# Single replacements in a minibinder directed at a thioesterase-like protein

A tyrosine at the end of an exposed β-strand is the landmark of this site on a thioesterase-like protein from Actinomycetes. The starting design, a 67-residue minibinder, lays its second strand alongside that target strand and rests its first helix against a neighbouring target helix. Every structure and binding outcome described here is computed, and none comes from measurement.

Target sequence: MTGALSDSPAVTPLHRSVRDEWIDANGHLSEAYYVLVFGEATEHAMAHVGMAPAYRTETGCSLFTVEAHLRYLDQVLPGERLEVRTMVIGVDAKRLLLWHEMTAGGRLRATAEVLGVHVDIPSGRSRPFPDGVRAAAEARLRPVPPAAGRVGRR

Starting binder sequence: MRERRYRLRITARRGRLEVTFELISISSDLPPMSEELAELLVRIAVDNDLPEELRQGDIEHEFVQIN

Predicted starting complex, target first:
């Protein structure tokens, strides 16, 4: 009884050190580099659902971010270590919705709600996930957090 | 509270792909985001997120503060 519930798959945290070249003239992490780190967290999550780096060359497909809502909640200083926790909060035939939370020193600094679309790169058209990828994403689904729900309302 | 909301739309046309990023800054202690920041965001997105075929295409952006 005990082991099965605790074995639900999850996306592991991403760890990243702030680089000096990411610091703007005001002495804080530039807003652009929050986006860069969230992009790395999205790639990290893709690997958990079967879209590892080789996926693009093996299938001709990739997940392409088409919408993101970022909230910049607190500044980040030079030399701080970032942790990004990612949840899958939505998946359907060809879309994946991710929720990222960036912390440093135990305090929330930013969030990102990221919508990706599975794209066949040569044609530029969206395409359903392979069944294995979709199943891996569904296995990782978590409840939508109260702060999310802003993306994909088309 | 001094929430600032921005939309950065990046259109990468070579074939049929079009991408929109919408950014919402809630921090009131930072200066307003500038066009220079928007151009850096476009560079990051192109270099790290777009398929190689689109990087060689037409890249345009629209950056506006919504509020």
């Amino acid at each position: 009884m005990t082991g099965a519930l605790s074995d639900s798959p999850a996306v592991t945290p991403l760890h990243r050190s702030v680089r000096d070249e990411w610091i703007d003239a005001n002495g804080h992490l530039s807003e652009a580099y929050y986006v860069l780190v969230f992009g790395e967290a999205t790639e990290h999550a893709m690997a958990h659902v079967g879209m590892a780096p080789a996926y693009r060359t093996e299938t001709g497909c990739s997940l392409f971010t088409v919408e993101a809502h970022l909230r910049y909640l607190d500044q980040v200083l030079p030399g701080e270590r970032l942790e990004v926790r990612t949840m899958v909060i939505g998946v359907d035939a060809k879309r994946l919705l991710l929720w990222h939370e960036m912390t440093a020193g135990g305090r929330l600094r930013a969030t990102a709600e990221v919508l990706g679309v599975h794209v066949d790169i040569p044609s530029g058209r969206s395409r359903p996930f392979p069944d294995g990828v979709r199943a891996a994403a569904e296995a990782r689904l978590r409840p939508v957090p109260p702060a999310a729900g802003r993306v994909g309302r088309r | 509270m001094r929430e600032r909301r921005y939309r950065l739309r990046i259109t990468a046309r070579r074939g049929r792909l079009e991408v929109t990023f919408e950014l919402i800054s809630i921090s009131s202690d930072l200066p307003p985001m500038s066009e220079e920041l928007a151009e850096l965001l476009v560079r990051i997105a192109v270099d790290n997120d777009l398929p190689e075929e689109l990087r060689q295409g037409d890249i345009e952006h629209e950056f506006v503060q919504i509020n």

Each variant carries one replacement in the binder and is compared with the parent sequence, meaning the best design up to that point.

## I24V

Predicted binding after I24V moves neither up nor down relative to the parent sequence. Ile24, in the binder's second strand, touches target His69 and forms a backbone hydrogen bond with target Leu70. Valine keeps both interactions and also shows backbone pairing with target Ala68. The extra methyl group of isoleucine therefore seems to contribute little. The parent sequence is retained.

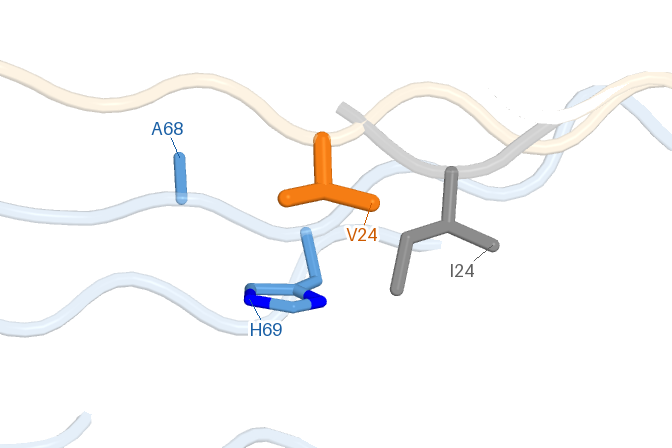
I24V beside target Ala68 and His69, with the old binder overlaid on the new pose, the old side chain gray, the new one orange and target residues blue. Here and below, any dashes link polar atoms that lie close in one sampled model; the text goes by what most predictions agree on, which may be fewer bonds.

## I26W

The I26W variant is predicted to bind the target far less avidly than the parent sequence. Ile26, further along the same binder strand, lies against target Arg71. Tryptophan keeps that contact, reaches target His69 and Arg150, and pairs through its backbone with target Leu70 and Tyr72. These wider contacts do not explain the loss, although the bulky indole may fit the strand edge less comfortably than a compact aliphatic group. Ile26 stays.

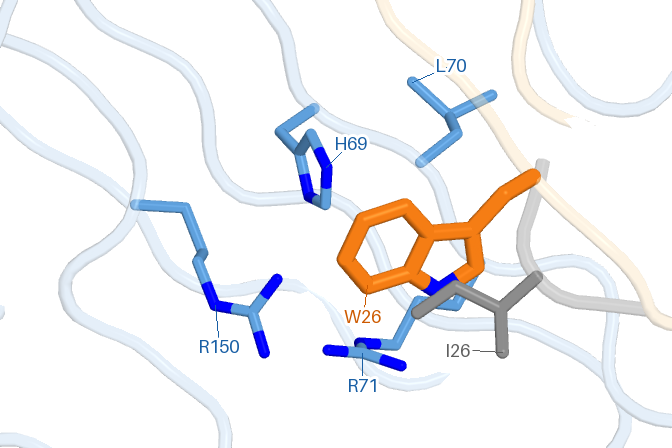
I26W with target His69, Leu70, Arg71 and Arg150, the old binder superimposed on the new pose.

## L41I

Benchmarked against the parent sequence, the L41I variant ranks far higher for predicted binding. Position 41 lies in the binder's first helix, where leucine and isoleucine both meet Ala32 and Val35 of the target helix. The partners are unchanged and the side chains are isomers, so the gain probably reflects shape: branching nearer the backbone may fit these small nonpolar residues more closely. L41I is carried forward into the parent sequence.

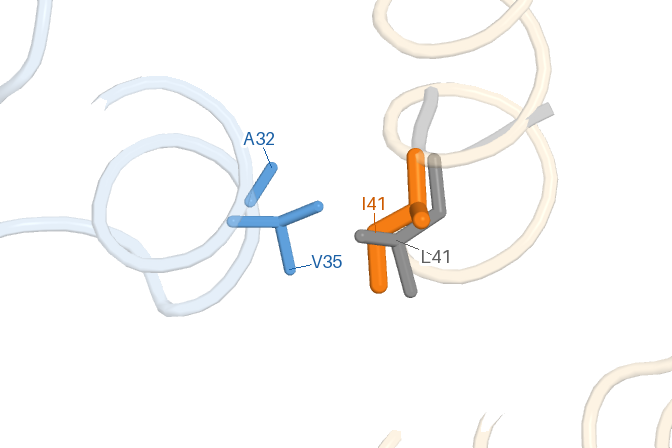
L41I facing target Ala32 and Val35.

## R5E

Modelled against the target, R5E registers as a regression from the parent sequence. Arg5, in the binder's first strand, sits near the similarly charged target Arg71, whereas glutamate makes no lasting contact with the target. Removing a repulsion would ordinarily help, so the contacts leave this result unexplained. Arg5 is kept.

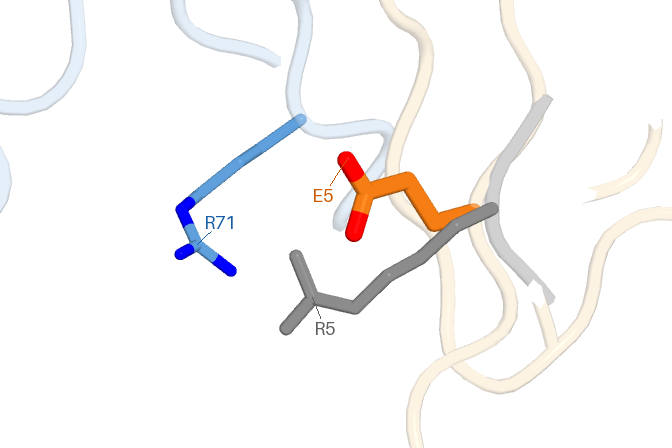
R5E shown with target Arg71.

## E3K

In terms of predicted binding, E3K is a step backward from the parent sequence. Glu3, in a loop near the binder's amino terminus, forms a salt bridge with target Arg71. Lysine puts a positive charge beside that arginine, and exchanging attraction for repulsion is the likely cost. Elsewhere, binder Leu30 gains contact with target Glu31, while binder Ser27 loses touch with target Tyr72. The replacement is dropped.

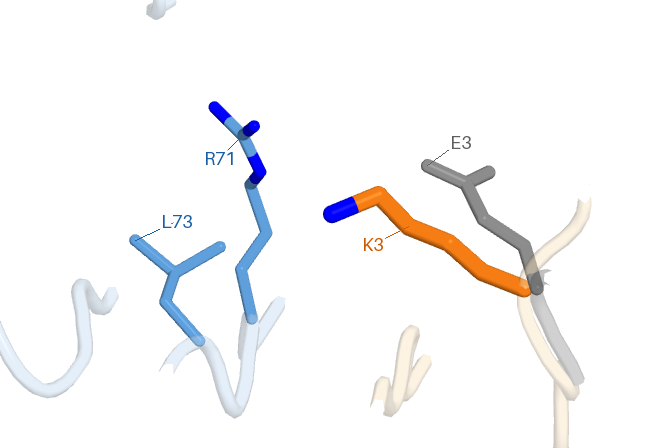
E3K shown with target Arg71 and Leu73.

## I41V

After I41V, modelled binding moves downward relative to the parent sequence. Valine on the binder helix still reaches target Ala32 and Val35, and it shares the β-branching of isoleucine. It is one carbon smaller, however, and probably fills the space between the helices less completely. Branching alone appears insufficient, and Ile41 remains.

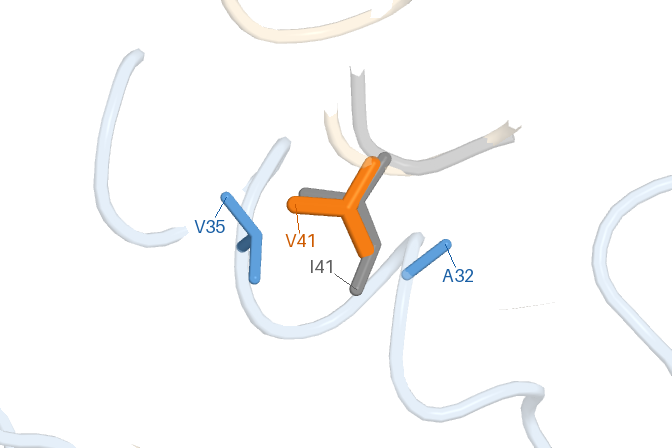
I41V facing target Ala32 and Val35.

## I24H

The I24H variant is expected to bind about as well as the parent sequence. Histidine preserves the binder strand's backbone hydrogen bonds to target Ala68 and Leu70, along with its contact with target His69. Binder Ser28 also gains a backbone bond to target Tyr72, without evident benefit. Tolerance of a polar ring suggests that position 24 contributes mainly through its backbone. The parent sequence is unchanged.

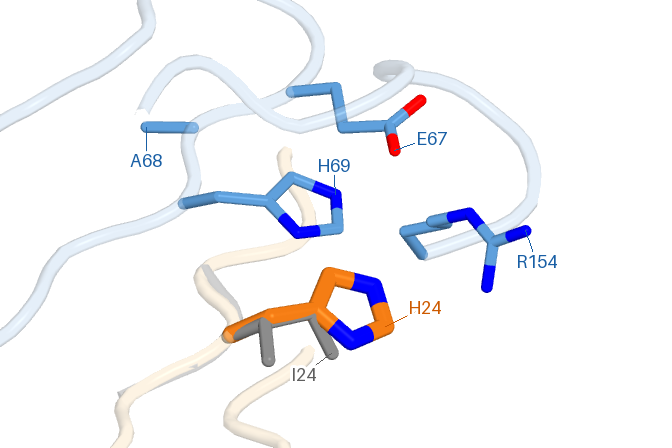
I24H with target Glu67, Ala68, His69 and Arg154.

## L23P

Compared with the parent sequence, the L23P variant ranks far lower for computed binding. Leu23, in the middle of the binder's pairing strand, nestles against target Ala68 and Leu70. The proline variant cannot be placed reliably on the target, so its contacts are unknown. Proline lacks an amide hydrogen and restricts the backbone, and it plausibly distorts the strand that aligns the two proteins. Leu23 is retained.

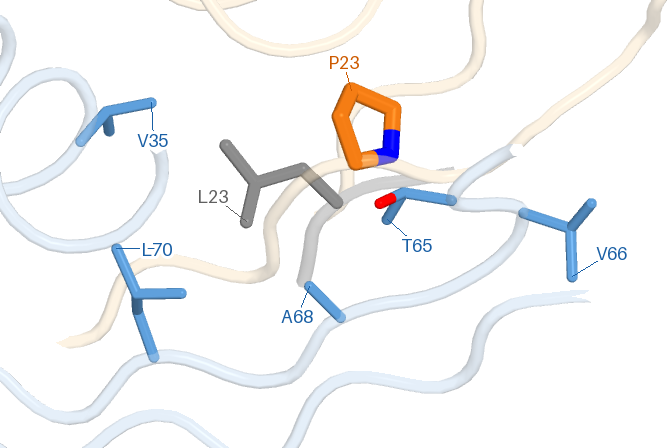
L23P laid onto the earlier design's pose, with target Val35, Thr65, Val66, Ala68 and Leu70.

## I26Q

The prediction for I26Q is a regression from the parent sequence. Glutamine maintains the binder strand's backbone bonds to target Leu70 and Tyr72 and adds a hydrogen bond to target His69. It gives up the contact of isoleucine with target Arg71, and the salt bridge from binder Glu3 to that arginine also disappears. New contacts from binder Leu17 to target Ile121, and from binder Leu30 to target Glu31 and Tyr72, do not compensate. Together with I26W, this suggests a preference for a moderately sized nonpolar side chain beside the arginine's aliphatic stem. Ile26 stays.

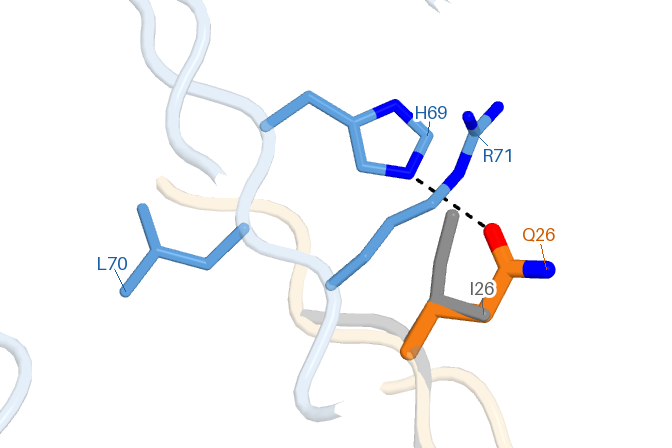
I26Q with target His69, Leu70 and Arg71.

## I41F

For predicted binding, I41F is a large step backward from the parent sequence. Phenylalanine on the binder helix keeps the contacts with target Ala32 and Val35 and extends to target Glu31. Binder Leu17, Ile26 and Leu30 also pick up target Gly124, His69 and Glu31, respectively. A broader footprint need not mean a better fit, and the rigid ring is probably too large to let the helices settle together. The replacement is not adopted.

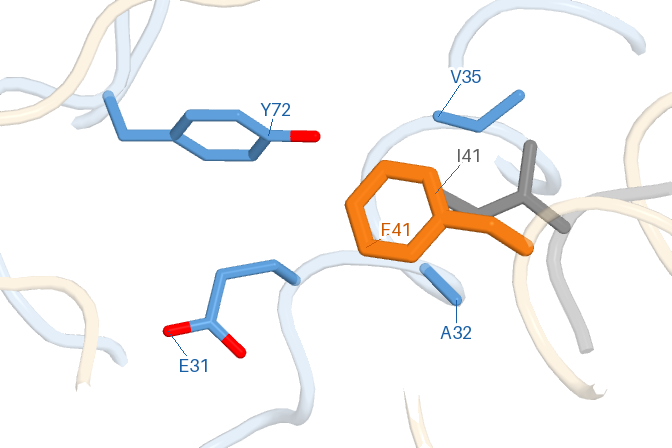
I41F with target Glu31, Ala32, Val35 and Tyr72.

## R16N

Computed binding after R16N stays about level with that of the parent sequence. Arg16, in the loop preceding the binder's second strand, only grazes target Pro122, and the shorter, neutral asparagine has no persistent target partner. So marginal a contact apparently leaves little to lose. Arg16 remains.

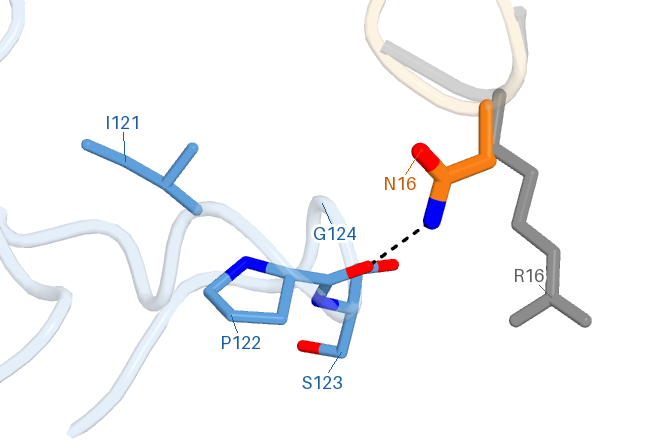
R16N with target Ile121, Pro122, Ser123 and Gly124.

## I24V in the L41I background

With Ile41 now in the binder, the I24V variant is predicted to bind about as well as the parent sequence. Valine, like isoleucine, pairs with the backbone of target Ala68 and Leu70 and leans on target His69. This again points to a role for position 24 that depends little on its side chain. Ile24 is kept.

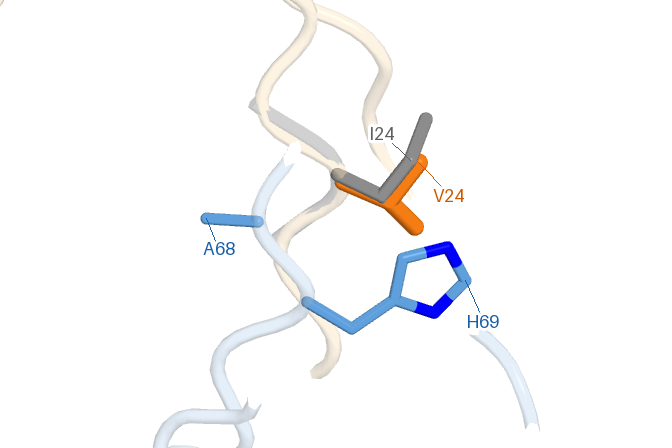
I24V beside target Ala68 and His69.

## D29I

Set against the parent sequence, the D29I variant ranks higher for predicted binding. Asp29, in the loop following the binder's second strand, makes no stable contact with the target. Isoleucine lies across target Tyr72, Leu73, Asp74 and Gln75. Nearby, binder Ser25 gains a hydrogen bond to target Glu31, and binder Leu30 meets target Glu31 and Tyr72. A nonpolar side chain probably suits the tyrosine and leucine better than a carboxylate does, and it avoids placing negative charge near target Asp74. D29I joins L41I in the parent sequence.

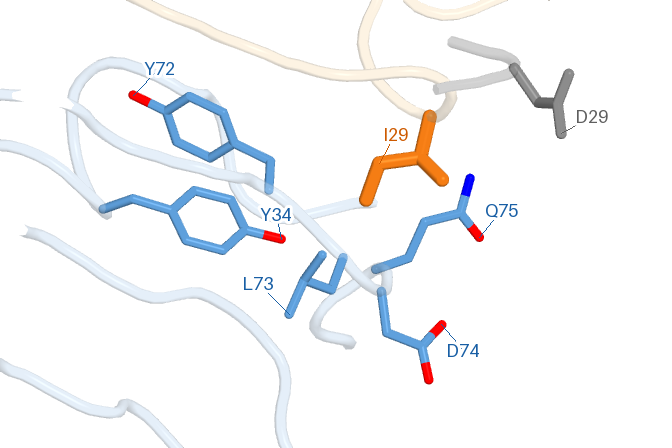
D29I with target Tyr34, Tyr72, Leu73, Asp74 and Gln75, the old binder overlaid on the new pose.

## R16P

As modelled, R16P amounts to essentially no change from the parent sequence. In this background, binder Arg16 donates a hydrogen bond to the backbone of target Pro122 and touches target Ser123. Proline keeps only the latter contact, while binder Leu17 gains one with target Gly124. The hydrogen bond appears dispensable, and this loop seems to accommodate proline as strand position 23 does not. The parent sequence stands.

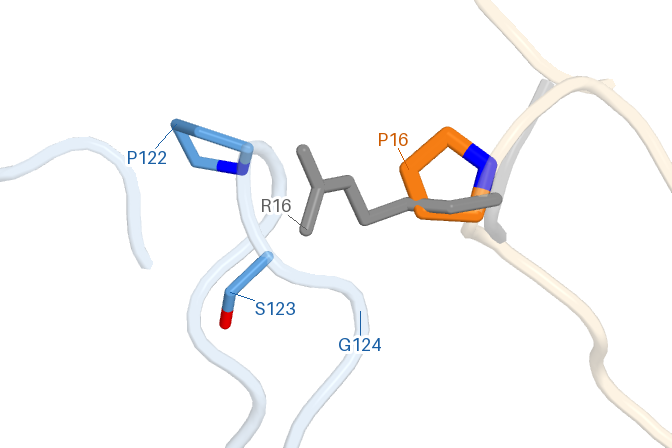
R16P with target Pro122, Ser123 and Gly124.

## I41Q

In terms of expected binding, I41Q falls far behind the parent sequence. Ile41 on the binder helix here contacts target Glu31, Ala32 and Val35, of which glutamine retains only Ala32. Binder Ser25 also trades its hydrogen bond to target Glu31 for a contact with target Tyr72. A flexible polar amide is probably a poor match for this largely nonpolar patch. Ile41 is retained.

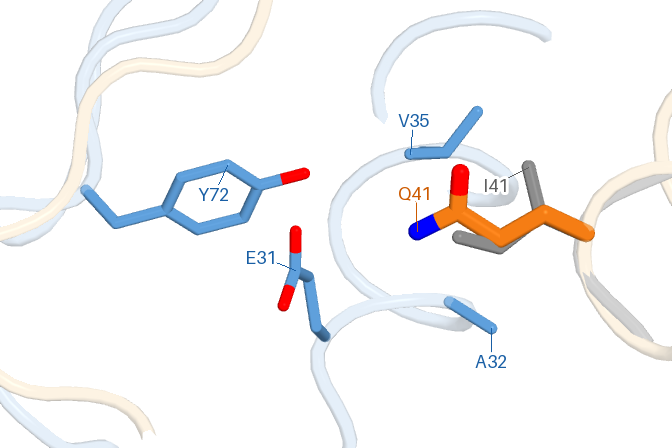
I41Q with target Glu31, Ala32, Val35 and Tyr72.

## L30F

Predicted binding after L30F neither rises nor falls appreciably from that of the parent sequence. Leu30, in the binder loop, rests on target Glu31 and Tyr72, and phenylalanine additionally reaches target Tyr34 and Gln75. However, target Glu31 loses its hydrogen bond from binder Ser25 and its contact with binder Ile41, and binder Leu40 parts from target Tyr33. Binder Glu22 also comes close to the like-charged target Glu67. The gains and losses may cancel, and Leu30 stays.

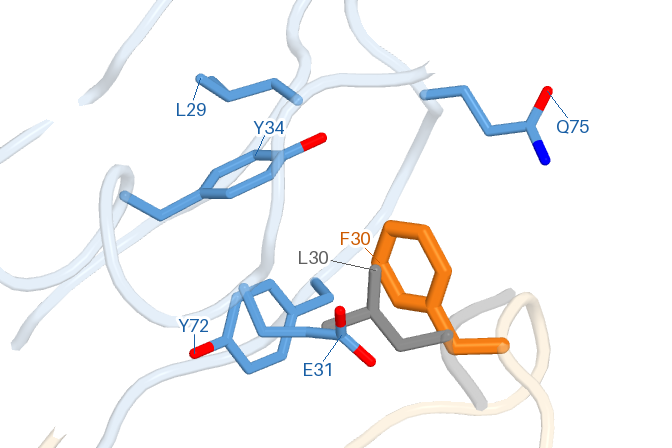
L30F with target Leu29, Glu31, Tyr34, Tyr72 and Gln75.

## L41I+D29I

The best design of the series is L41I+D29I, which ranks far above the starting design for predicted binding and has a confidently modelled interface.

Final binder sequence: MRERRYRLRITARRGRLEVTFELISISSILPPMSEELAELIVRIAVDNDLPEELRQGDIEHEFVQIN

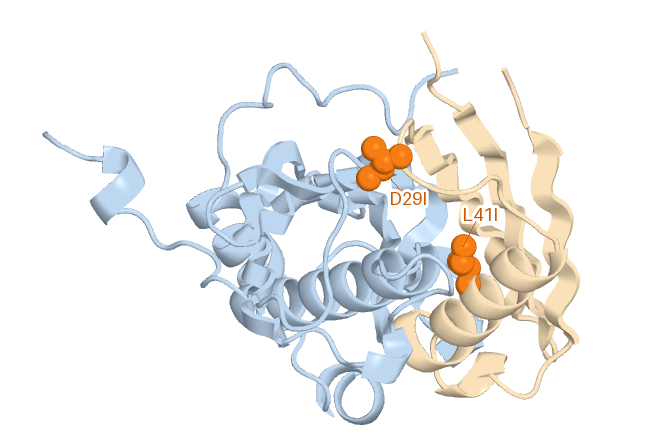
The whole L41I+D29I complex, with the target pale blue, the binder pale orange and the side chains that differ from the start as orange spheres.

The predictions favor a binder that extends the target's sheet, with binder positions 22, 24 and 26 pairing along the backbone from target Val66 to Tyr72. Position 24 accepts isoleucine, valine or histidine, whereas position 26 does better with isoleucine than with tryptophan or glutamine. Binder Val19 and Phe21 add nonpolar contacts along the target strand, and binder Glu52 and Glu53 form salt bridges with target Arg56, although no variant tests these positions.

Against the target helix, the predictions favor a medium-sized, β-branched hydrophobic residue at binder position 41, where isoleucine outranks leucine and valine. They also favor a nonpolar residue at binder position 29 to cover target Tyr72 and Leu73, and an acidic one at binder position 3 opposite target Arg71. Binder loop positions 16 and 30 tolerate the replacements tried. On the same computed evidence, the choices to avoid in the binder are proline within the pairing strand, bulky aromatic or polar amide side chains at positions 26 and 41, and charge reversal at positions 3 and 5.